A nanobody against BolA-like protein 2

The target is BolA-like protein 2.

Target sequence: MELSSDYLREKLQRGLEAEHVEVEDTTLNRCATSFRVLVVSAKFEGKPLLQRHRLVNECLAEELPHIHAFEQKTLTPEQWTRERRK

Starting nanobody: EVQLLESGGGEVQPGGSLRLSCAASGFTLSDYINSWYRQAPGKQREWVSTITYSGSTYYAESVKGRFTISRDNAKNTLYLQMSSLRAEDTAVYYCATIKLNGYGGRPTGSIYWGQGTLVTVKP

In silico complex, binder last:
């Protein structure tokens, strides 16, 4: 399975109908594949943080077993607008 | 205390069937993504199958059509029904639970592993 930042970004964009996705490859030298993602989606509106993270994990269910460390930040479009103004 | 305990392994003839079980205690399986992995002697551990929160299932190409993952939420138990077994399926099978991770002030998670159950498909 090929795990690139672009592959993950595209899958998250489609699967969560995300307005914005950032994927950072956080793999350290000589370490197993690791990523950090920021996902902005209206599908997160009205959901507690745990349920937002479950949506991301569900979307990447085939990939997560092959990722050593996976970190995520899940924002609604309104939250994203506020964060961009800082 | 979090624990995953596999059972159901054993010896079987080619073409035979086995059902593996993984009993979880200390947490609720359906709150997480649950998977089976296997490791043959001298080889790296490989992913076999995954079941998600919603019950969606995924399989490695090498087992697709022969293995079925399922979860009984009332018994807090994960299953792997294996059929049409082959010699290359010989391995120690592990169940695993992938914890939720977040950042921005929250700790990262990890994978919980069981101790494994041996499946031997005799030639």
């Amino acid at each position: 399975m090929e795990l690139s930042s672009d592959y993950l970004r595209e899958k998250l964009q489609r699967g969560l109908e995300a307005e914005h996705v950032e994927v950072e490859d956080t793999t350290l030298n000589r370490c197993a594949t690791s990523f950090r993602v920021l996902v902005v989606s209206a599908k997160f509106e009205g959901k507690p943080l745990l349920q937002r993270h479950r949506l991301v994990n569900e979307c990447l269910a085939e990939e997560l077993p092959h990722i050593h460390a996976f970190e995520q930040k899940t924002l609604t479009p309104e939250q994203w607008t506020r964060e961009r103004r800082k | 205390e979090v624990q995953l305990l596999e059972s159901g392994g054993g010896e079987v003839q080619p073409g035979g069937s086995l059902r593996l079980s993984c009993a979880a205690s200390g947490f609720t399986l359906s709150d997480y993504i649950n998977s089976w992995y296997r490791q043959a002697p001298g080889k790296q551990r490989e992913w076999v199958s995954t079941i998600t929160y919603s019950g969606s299932t995924y399989y490695a190409e090498s087992v697709k059509g022969r293995f079925t993952i399922s979860r009984d939420n009332a018994k807090n138990t994960l299953y792997l029904q294996m059929s049409s077994l082959r010699a290359e399926d010989t391995a120690v099978y592990y169940c695993a639970t992938i914890k939720l991770n977040g950042y921005g002030g929250r700790p990262t998670g990890s994978i919980y592993w069981g101790q494994g159950t041996l499946v031997t498909v005799k030639p």

Every structure and binding outcome described here is computed, and none has been measured.

The first candidate carries Y53R in CDR2 (each chain is numbered sequentially). The binder's Tyr53 rests against target Arg54, Asn57 and Glu58 and hydrogen-bonds to Asn57. Scoring of Y53R places its predicted binding far below that of the starting design, which remains the current lead. The variant cannot be placed reliably on the target. Loss of the ring's packing is a likely cause, perhaps compounded by a positive charge beside target Arg54.

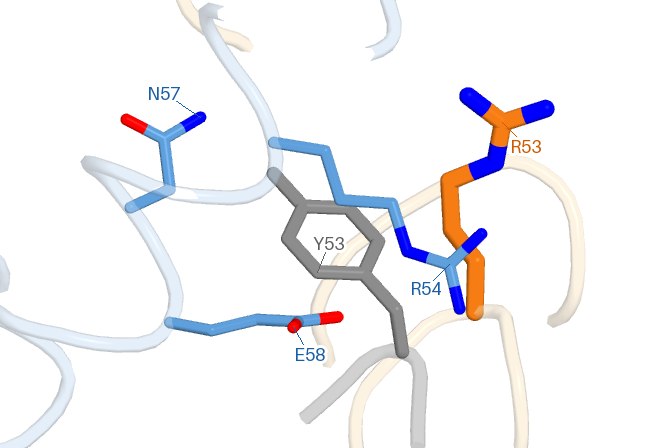
The Y53R site, with the old side chain in gray, the new one in orange, and target Arg54, Asn57 and Glu58 in blue. Here and below, any dashes link polar atoms that lie close in one sampled model; the description keeps to bonds found in a majority of the models.

Y58R replaces another CDR2 tyrosine, which lies against target Ala61 and Glu62. Predicted binding under Y58R is impaired, and the edit is dropped. No dependable binding geometry emerges. Although arginine could in principle pair with Glu62, a flexible charged chain seems a poor substitute for a flat ring on this helix.

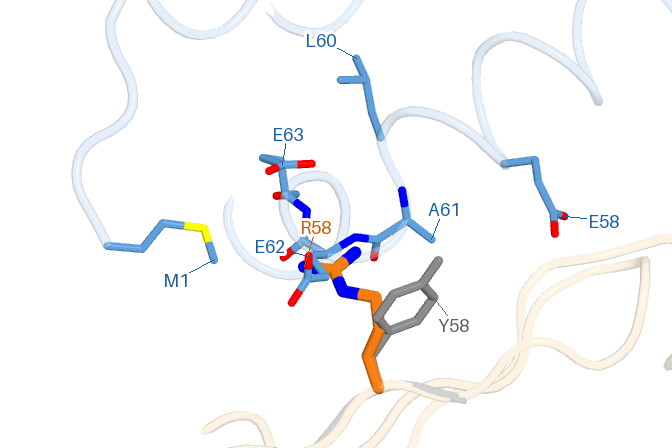
Y58R laid onto the earlier design's pose, near target Glu58, Ala61, Glu62 and Glu63.

Y53D puts an aspartate in place of the binder tyrosine that covers target Arg54, Asn57 and Glu58. When Y53D is modeled, the complex is destabilized, so Tyr53 stays. The variant's placement is uncertain. Since both charges fare worse here, the position probably depends on broad aromatic contact.

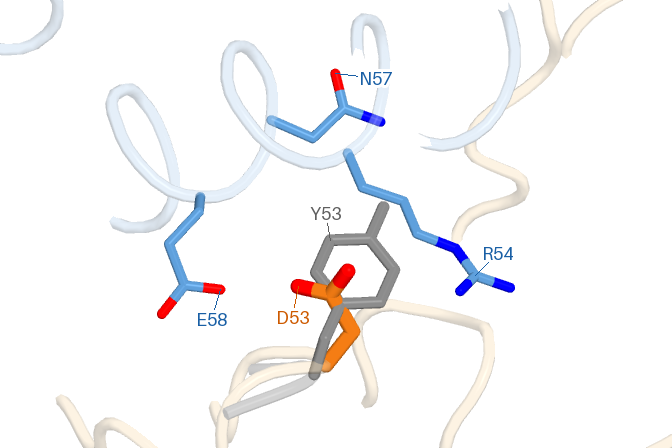
Y53D laid onto the earlier design's pose, with target Arg54, Asn57 and Glu58.

T52H alters a CDR2 threonine that both touches and hydrogen-bonds to target Glu58. Following T52H, the target is expected to be bound far worse than by the current lead, and the edit is set aside. The prediction settles on no trustworthy arrangement. The imidazole may be too bulky for a space where a short hydroxyl side chain reaches the carboxylate.

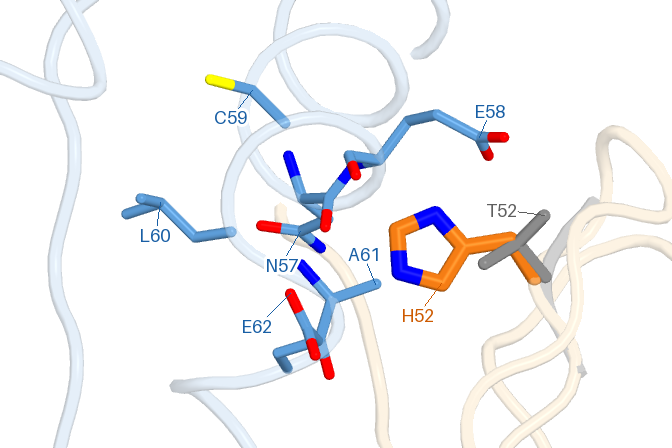
T52H laid onto the earlier design's pose, beside target residues Asn57 through Glu62.

P107G changes a CDR3 proline that has no consistent contact with the target. Its computed binding ranks above that of the current lead, and this candidate takes over. Gly107 forms a main-chain hydrogen bond with the backbone of Gln72, on a target strand. Proline lacks an amide hydrogen and restricts backbone angles, so glycine plausibly frees the loop to pair with the strand.

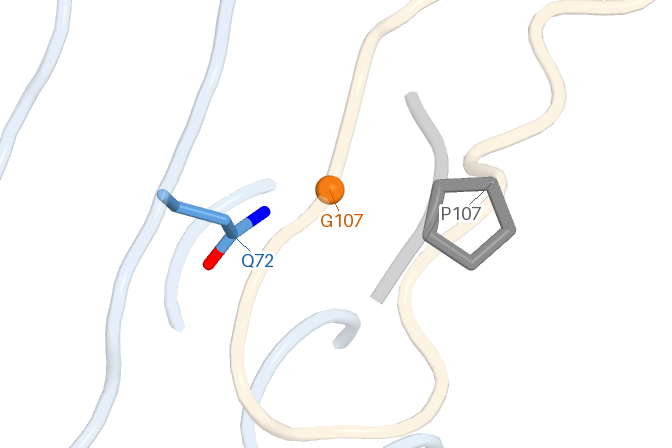
P107G and target Gln72, with the old binder laid onto the new pose.

T108S removes a methyl group from the neighboring binder residue, which only grazes target Phe70 and Glu71. Predicted binding is preserved, and the current lead keeps Thr108. The serine makes only a glancing contact with target His68, suggesting that the methyl contributes little.

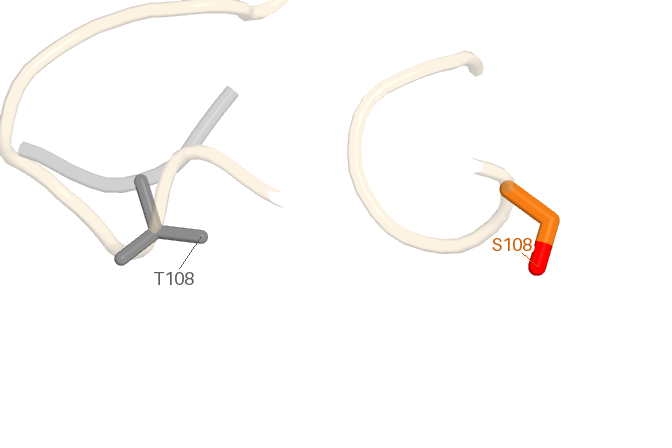
T108S, with the old binder laid onto the new pose and no target residue close enough to draw.

Y58H exchanges the binder ring lying on target Ala61 and Glu62 for a smaller one. When Y58H is modeled, the stability of the complex is essentially unaffected, and Tyr58 is retained. His58 touches both residues and hydrogen-bonds to Glu62. Elsewhere, binder Ser56 gains a hydrogen bond to target Glu58, while binder Asp31 and Ile33 lose their packing against target Arg54 and Ala61, respectively. Either ring appears to serve, with gains and losses roughly canceling.

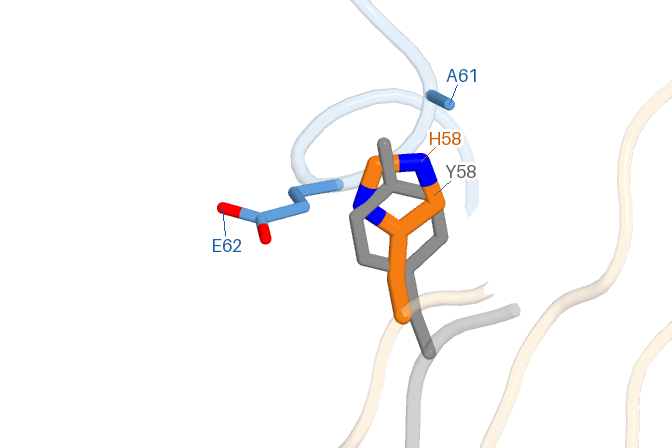
Y58H beside target Ala61 and Glu62.

G109S adds a side chain to a CDR3 glycine whose backbone hydrogen-bonds to that of target Phe70. Following G109S, the target is predicted to be bound far better, and the candidate becomes the current lead. Ser109 keeps the backbone bond, sits against Phe70 and hydrogen-bonds to target Asn57. Binder Arg106 also gains packing with target Glu71. The serine probably helps by tying the loop to both a strand and a helix of the target.

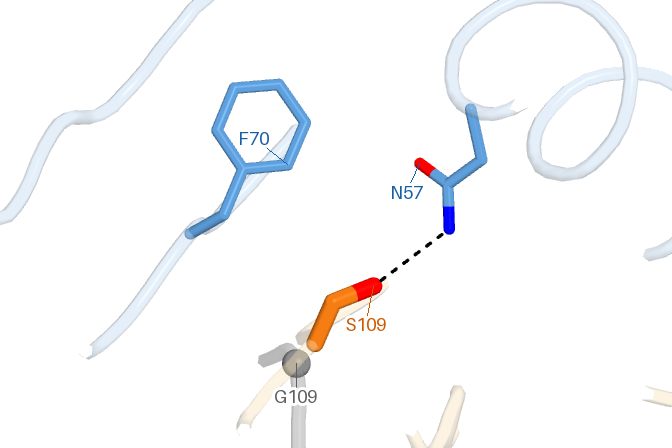
G109S with target Asn57 and Phe70.

R106N removes a CDR3 charge. The binder's Arg106 touches target Glu71 and Lys73 and forms a salt bridge with Glu71, but lies near the positive charges of target Arg36 and Lys73. Scoring of R106N places its predicted binding level with the current lead, so Arg106 stays. Asn106 hydrogen-bonds to Glu71, and that bond, together with relief from repulsion, may offset the lost salt bridge.

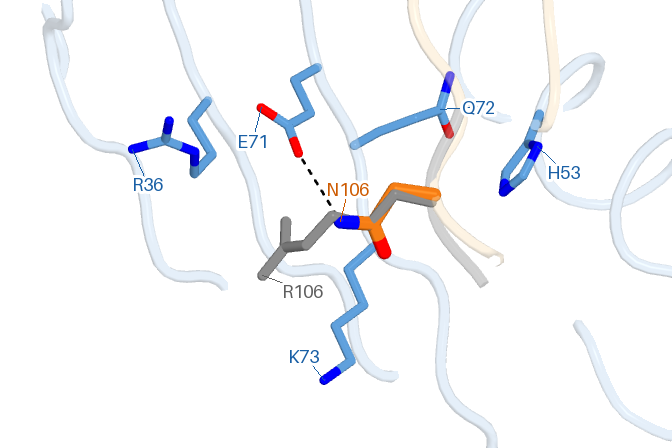
R106N with target Arg36, His53, Glu71, Gln72 and Lys73.

G102T replaces a CDR3 glycine that makes no lasting contact with the target. Computed binding under G102T is improved, and the edit joins P107G and G109S in the current lead. Thr102 nestles against target Leu49 and His53 and hydrogen-bonds to His53. Threonine offers both a methyl and a hydroxyl, which likely suits this partly nonpolar, partly polar patch.

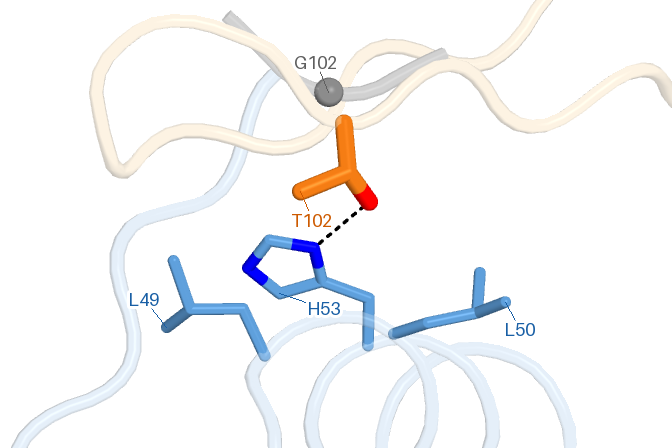
G102T near target Leu49, Leu50 and His53.

S54R lengthens a CDR2 residue that hydrogen-bonds to target Glu58. The modeled complex is about as stable as before, and the edit is not carried forward. The new arginine leans on Glu58 without forming a salt bridge, apparently trading a hydrogen bond for packing of similar value.

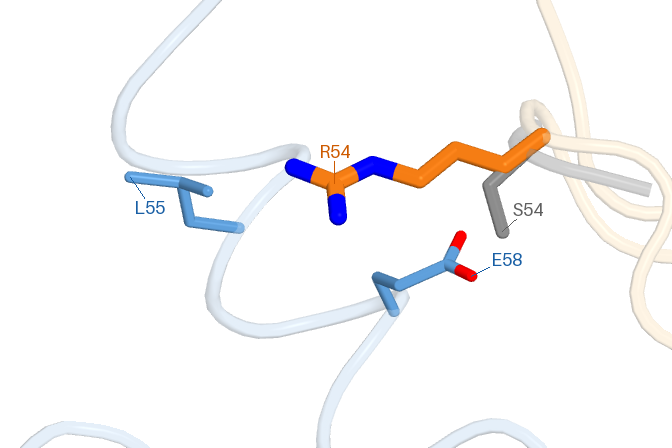
S54R with target Leu55 and Glu58.

S110Q changes a CDR3 serine that just brushes target His68. Following S110Q, the target is expected to be bound about as well as by the current lead, which stands. Glutamine also only skims His68, so its extra length seems to find no useful partner.

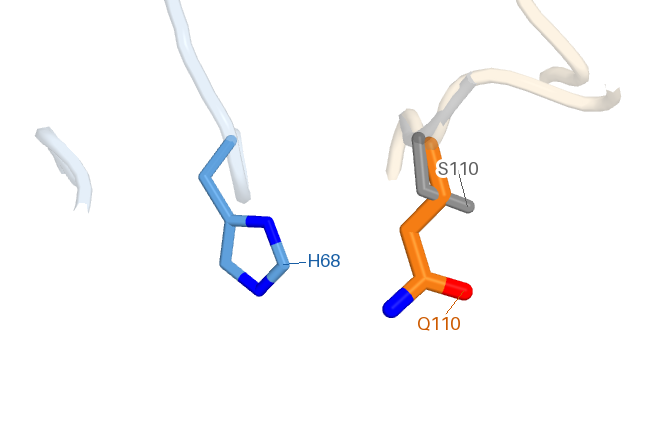
S110Q beside target His68.

I33E introduces a carboxylate in CDR1, where the binder's Ile33 presses against target Asn57 and Ala61. Its predicted binding falls far below that of the current lead, and Ile33 is kept. No reliable complex is obtained. A charge here would probably have to shed water without a compensating partner, and might also be repelled by target Glu58.

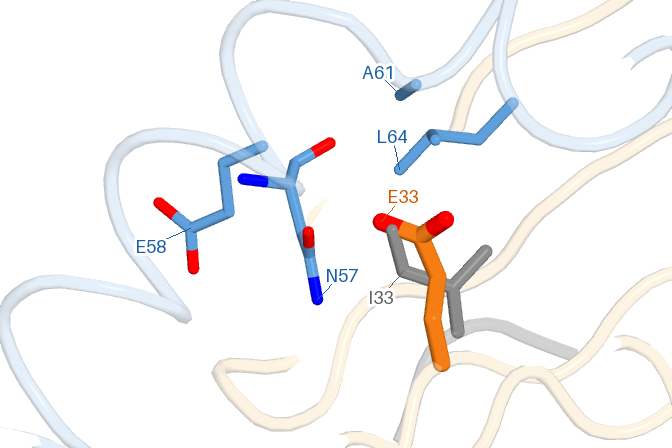
I33E with target Asn57, Glu58, Ala61 and Leu64.

S35W puts an indole in place of a CDR1 serine that lightly contacts target Pro65. Predicted binding is severely impaired, and the edit is discarded. Trp35 does reach target Leu64 and Pro65, but binder Ile98 loses its own packing against Pro65. The large ring may crowd an already well-fitted region, costing more than its new contacts return.

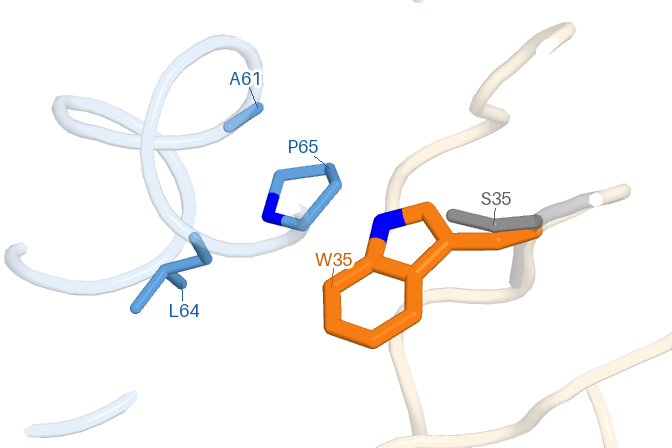
S35W near target Ala61, Leu64 and Pro65.

Y58K substitutes lysine for the binder tyrosine resting on target Ala61 and Glu62. When Y58K is modeled, the complex is destabilized, leaving the current lead unchanged. Lys58 retains only a faint contact with Glu62. With arginine also worse and histidine tolerated, ring packing appears to matter more here than a charge opposite to the glutamate's.

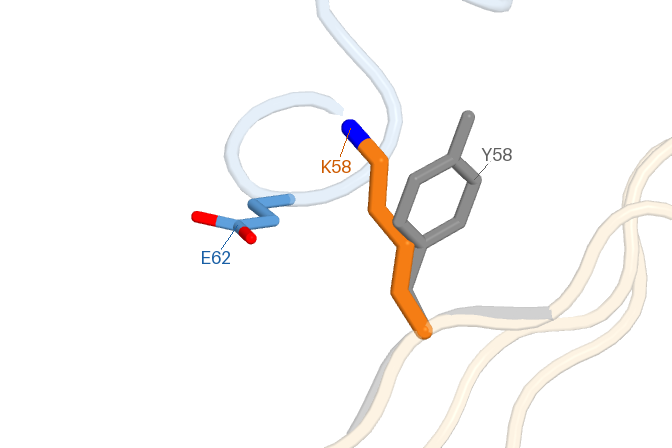
Y58K and target Glu62, with the old binder laid onto the new pose.

I33T places a smaller, more polar branched residue where binder Ile33 meets target Asn57 and Ala61. Following I33T, the target is predicted to be bound worse than by the current lead, and the edit is not kept. Thr33 makes no persistent contact, and binder Tyr53 loses its packing against Asn57, although binder Ser56 gains a hydrogen bond to target Glu58. Together with I33E, this suggests a need for nonpolar bulk at this position.

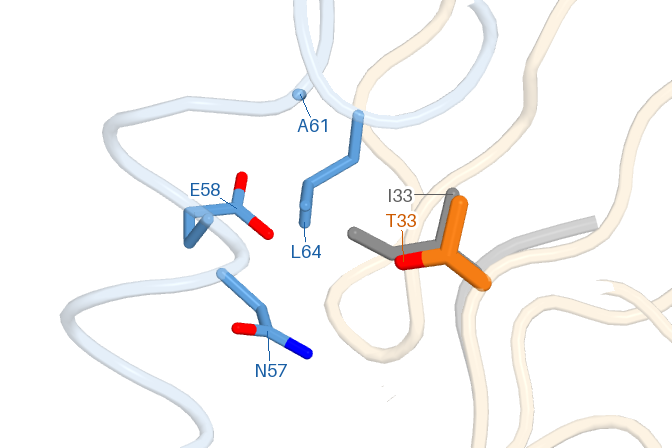
I33T with target Asn57, Glu58, Ala61 and Leu64.

The best design overall combines G102T, P107G and G109S, all in CDR3. It is predicted to bind far better than the starting nanobody, and its interface is modeled with confidence.

Final sequence: EVQLLESGGGEVQPGGSLRLSCAASGFTLSDYINSWYRQAPGKQREWVSTITYSGSTYYAESVKGRFTISRDNAKNTLYLQMSSLRAEDTAVYYCATIKLNTYGGRGTSSIYWGQGTLVTVKP

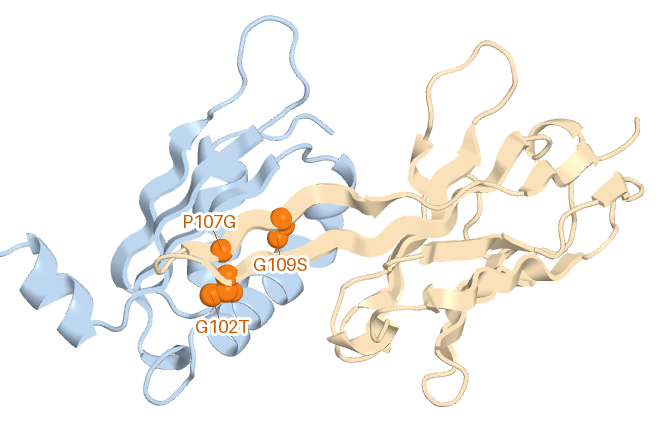
The whole final complex, with the target in pale blue, the binder in pale orange, and side chains that differ from the start as orange spheres.

The predictions favor a binder that covers the target's helical surface while pairing CDR3 with the neighboring strand. In that loop, they prefer glycine at 107 for backbone bonding to target Gln72, serine at 109 to link target Phe70 and Asn57, and threonine at 102 against target Leu49 and His53. Along the target helix from Arg54 to Glu62, they favor a binder with nonpolar Ile33, compact hydrogen-bonding Thr52, aromatic Tyr53, and either tyrosine or histidine at 58.

Other modeled contacts are untested by edits. Binder Asp31 forms a salt bridge with target Arg54, binder Leu100 lies against target Leu50, His53 and Arg54, and binder Tyr37, Trp47, Ile98 and Ile111 gather around target Pro65.

Binder positions 54, 106, 108 and 110 each tolerate the one alternative tried. The predictions disfavor charged replacements for the binder's rings at 53 and 58, acidic or small polar residues at 33, and bulky rings at 35 and 52.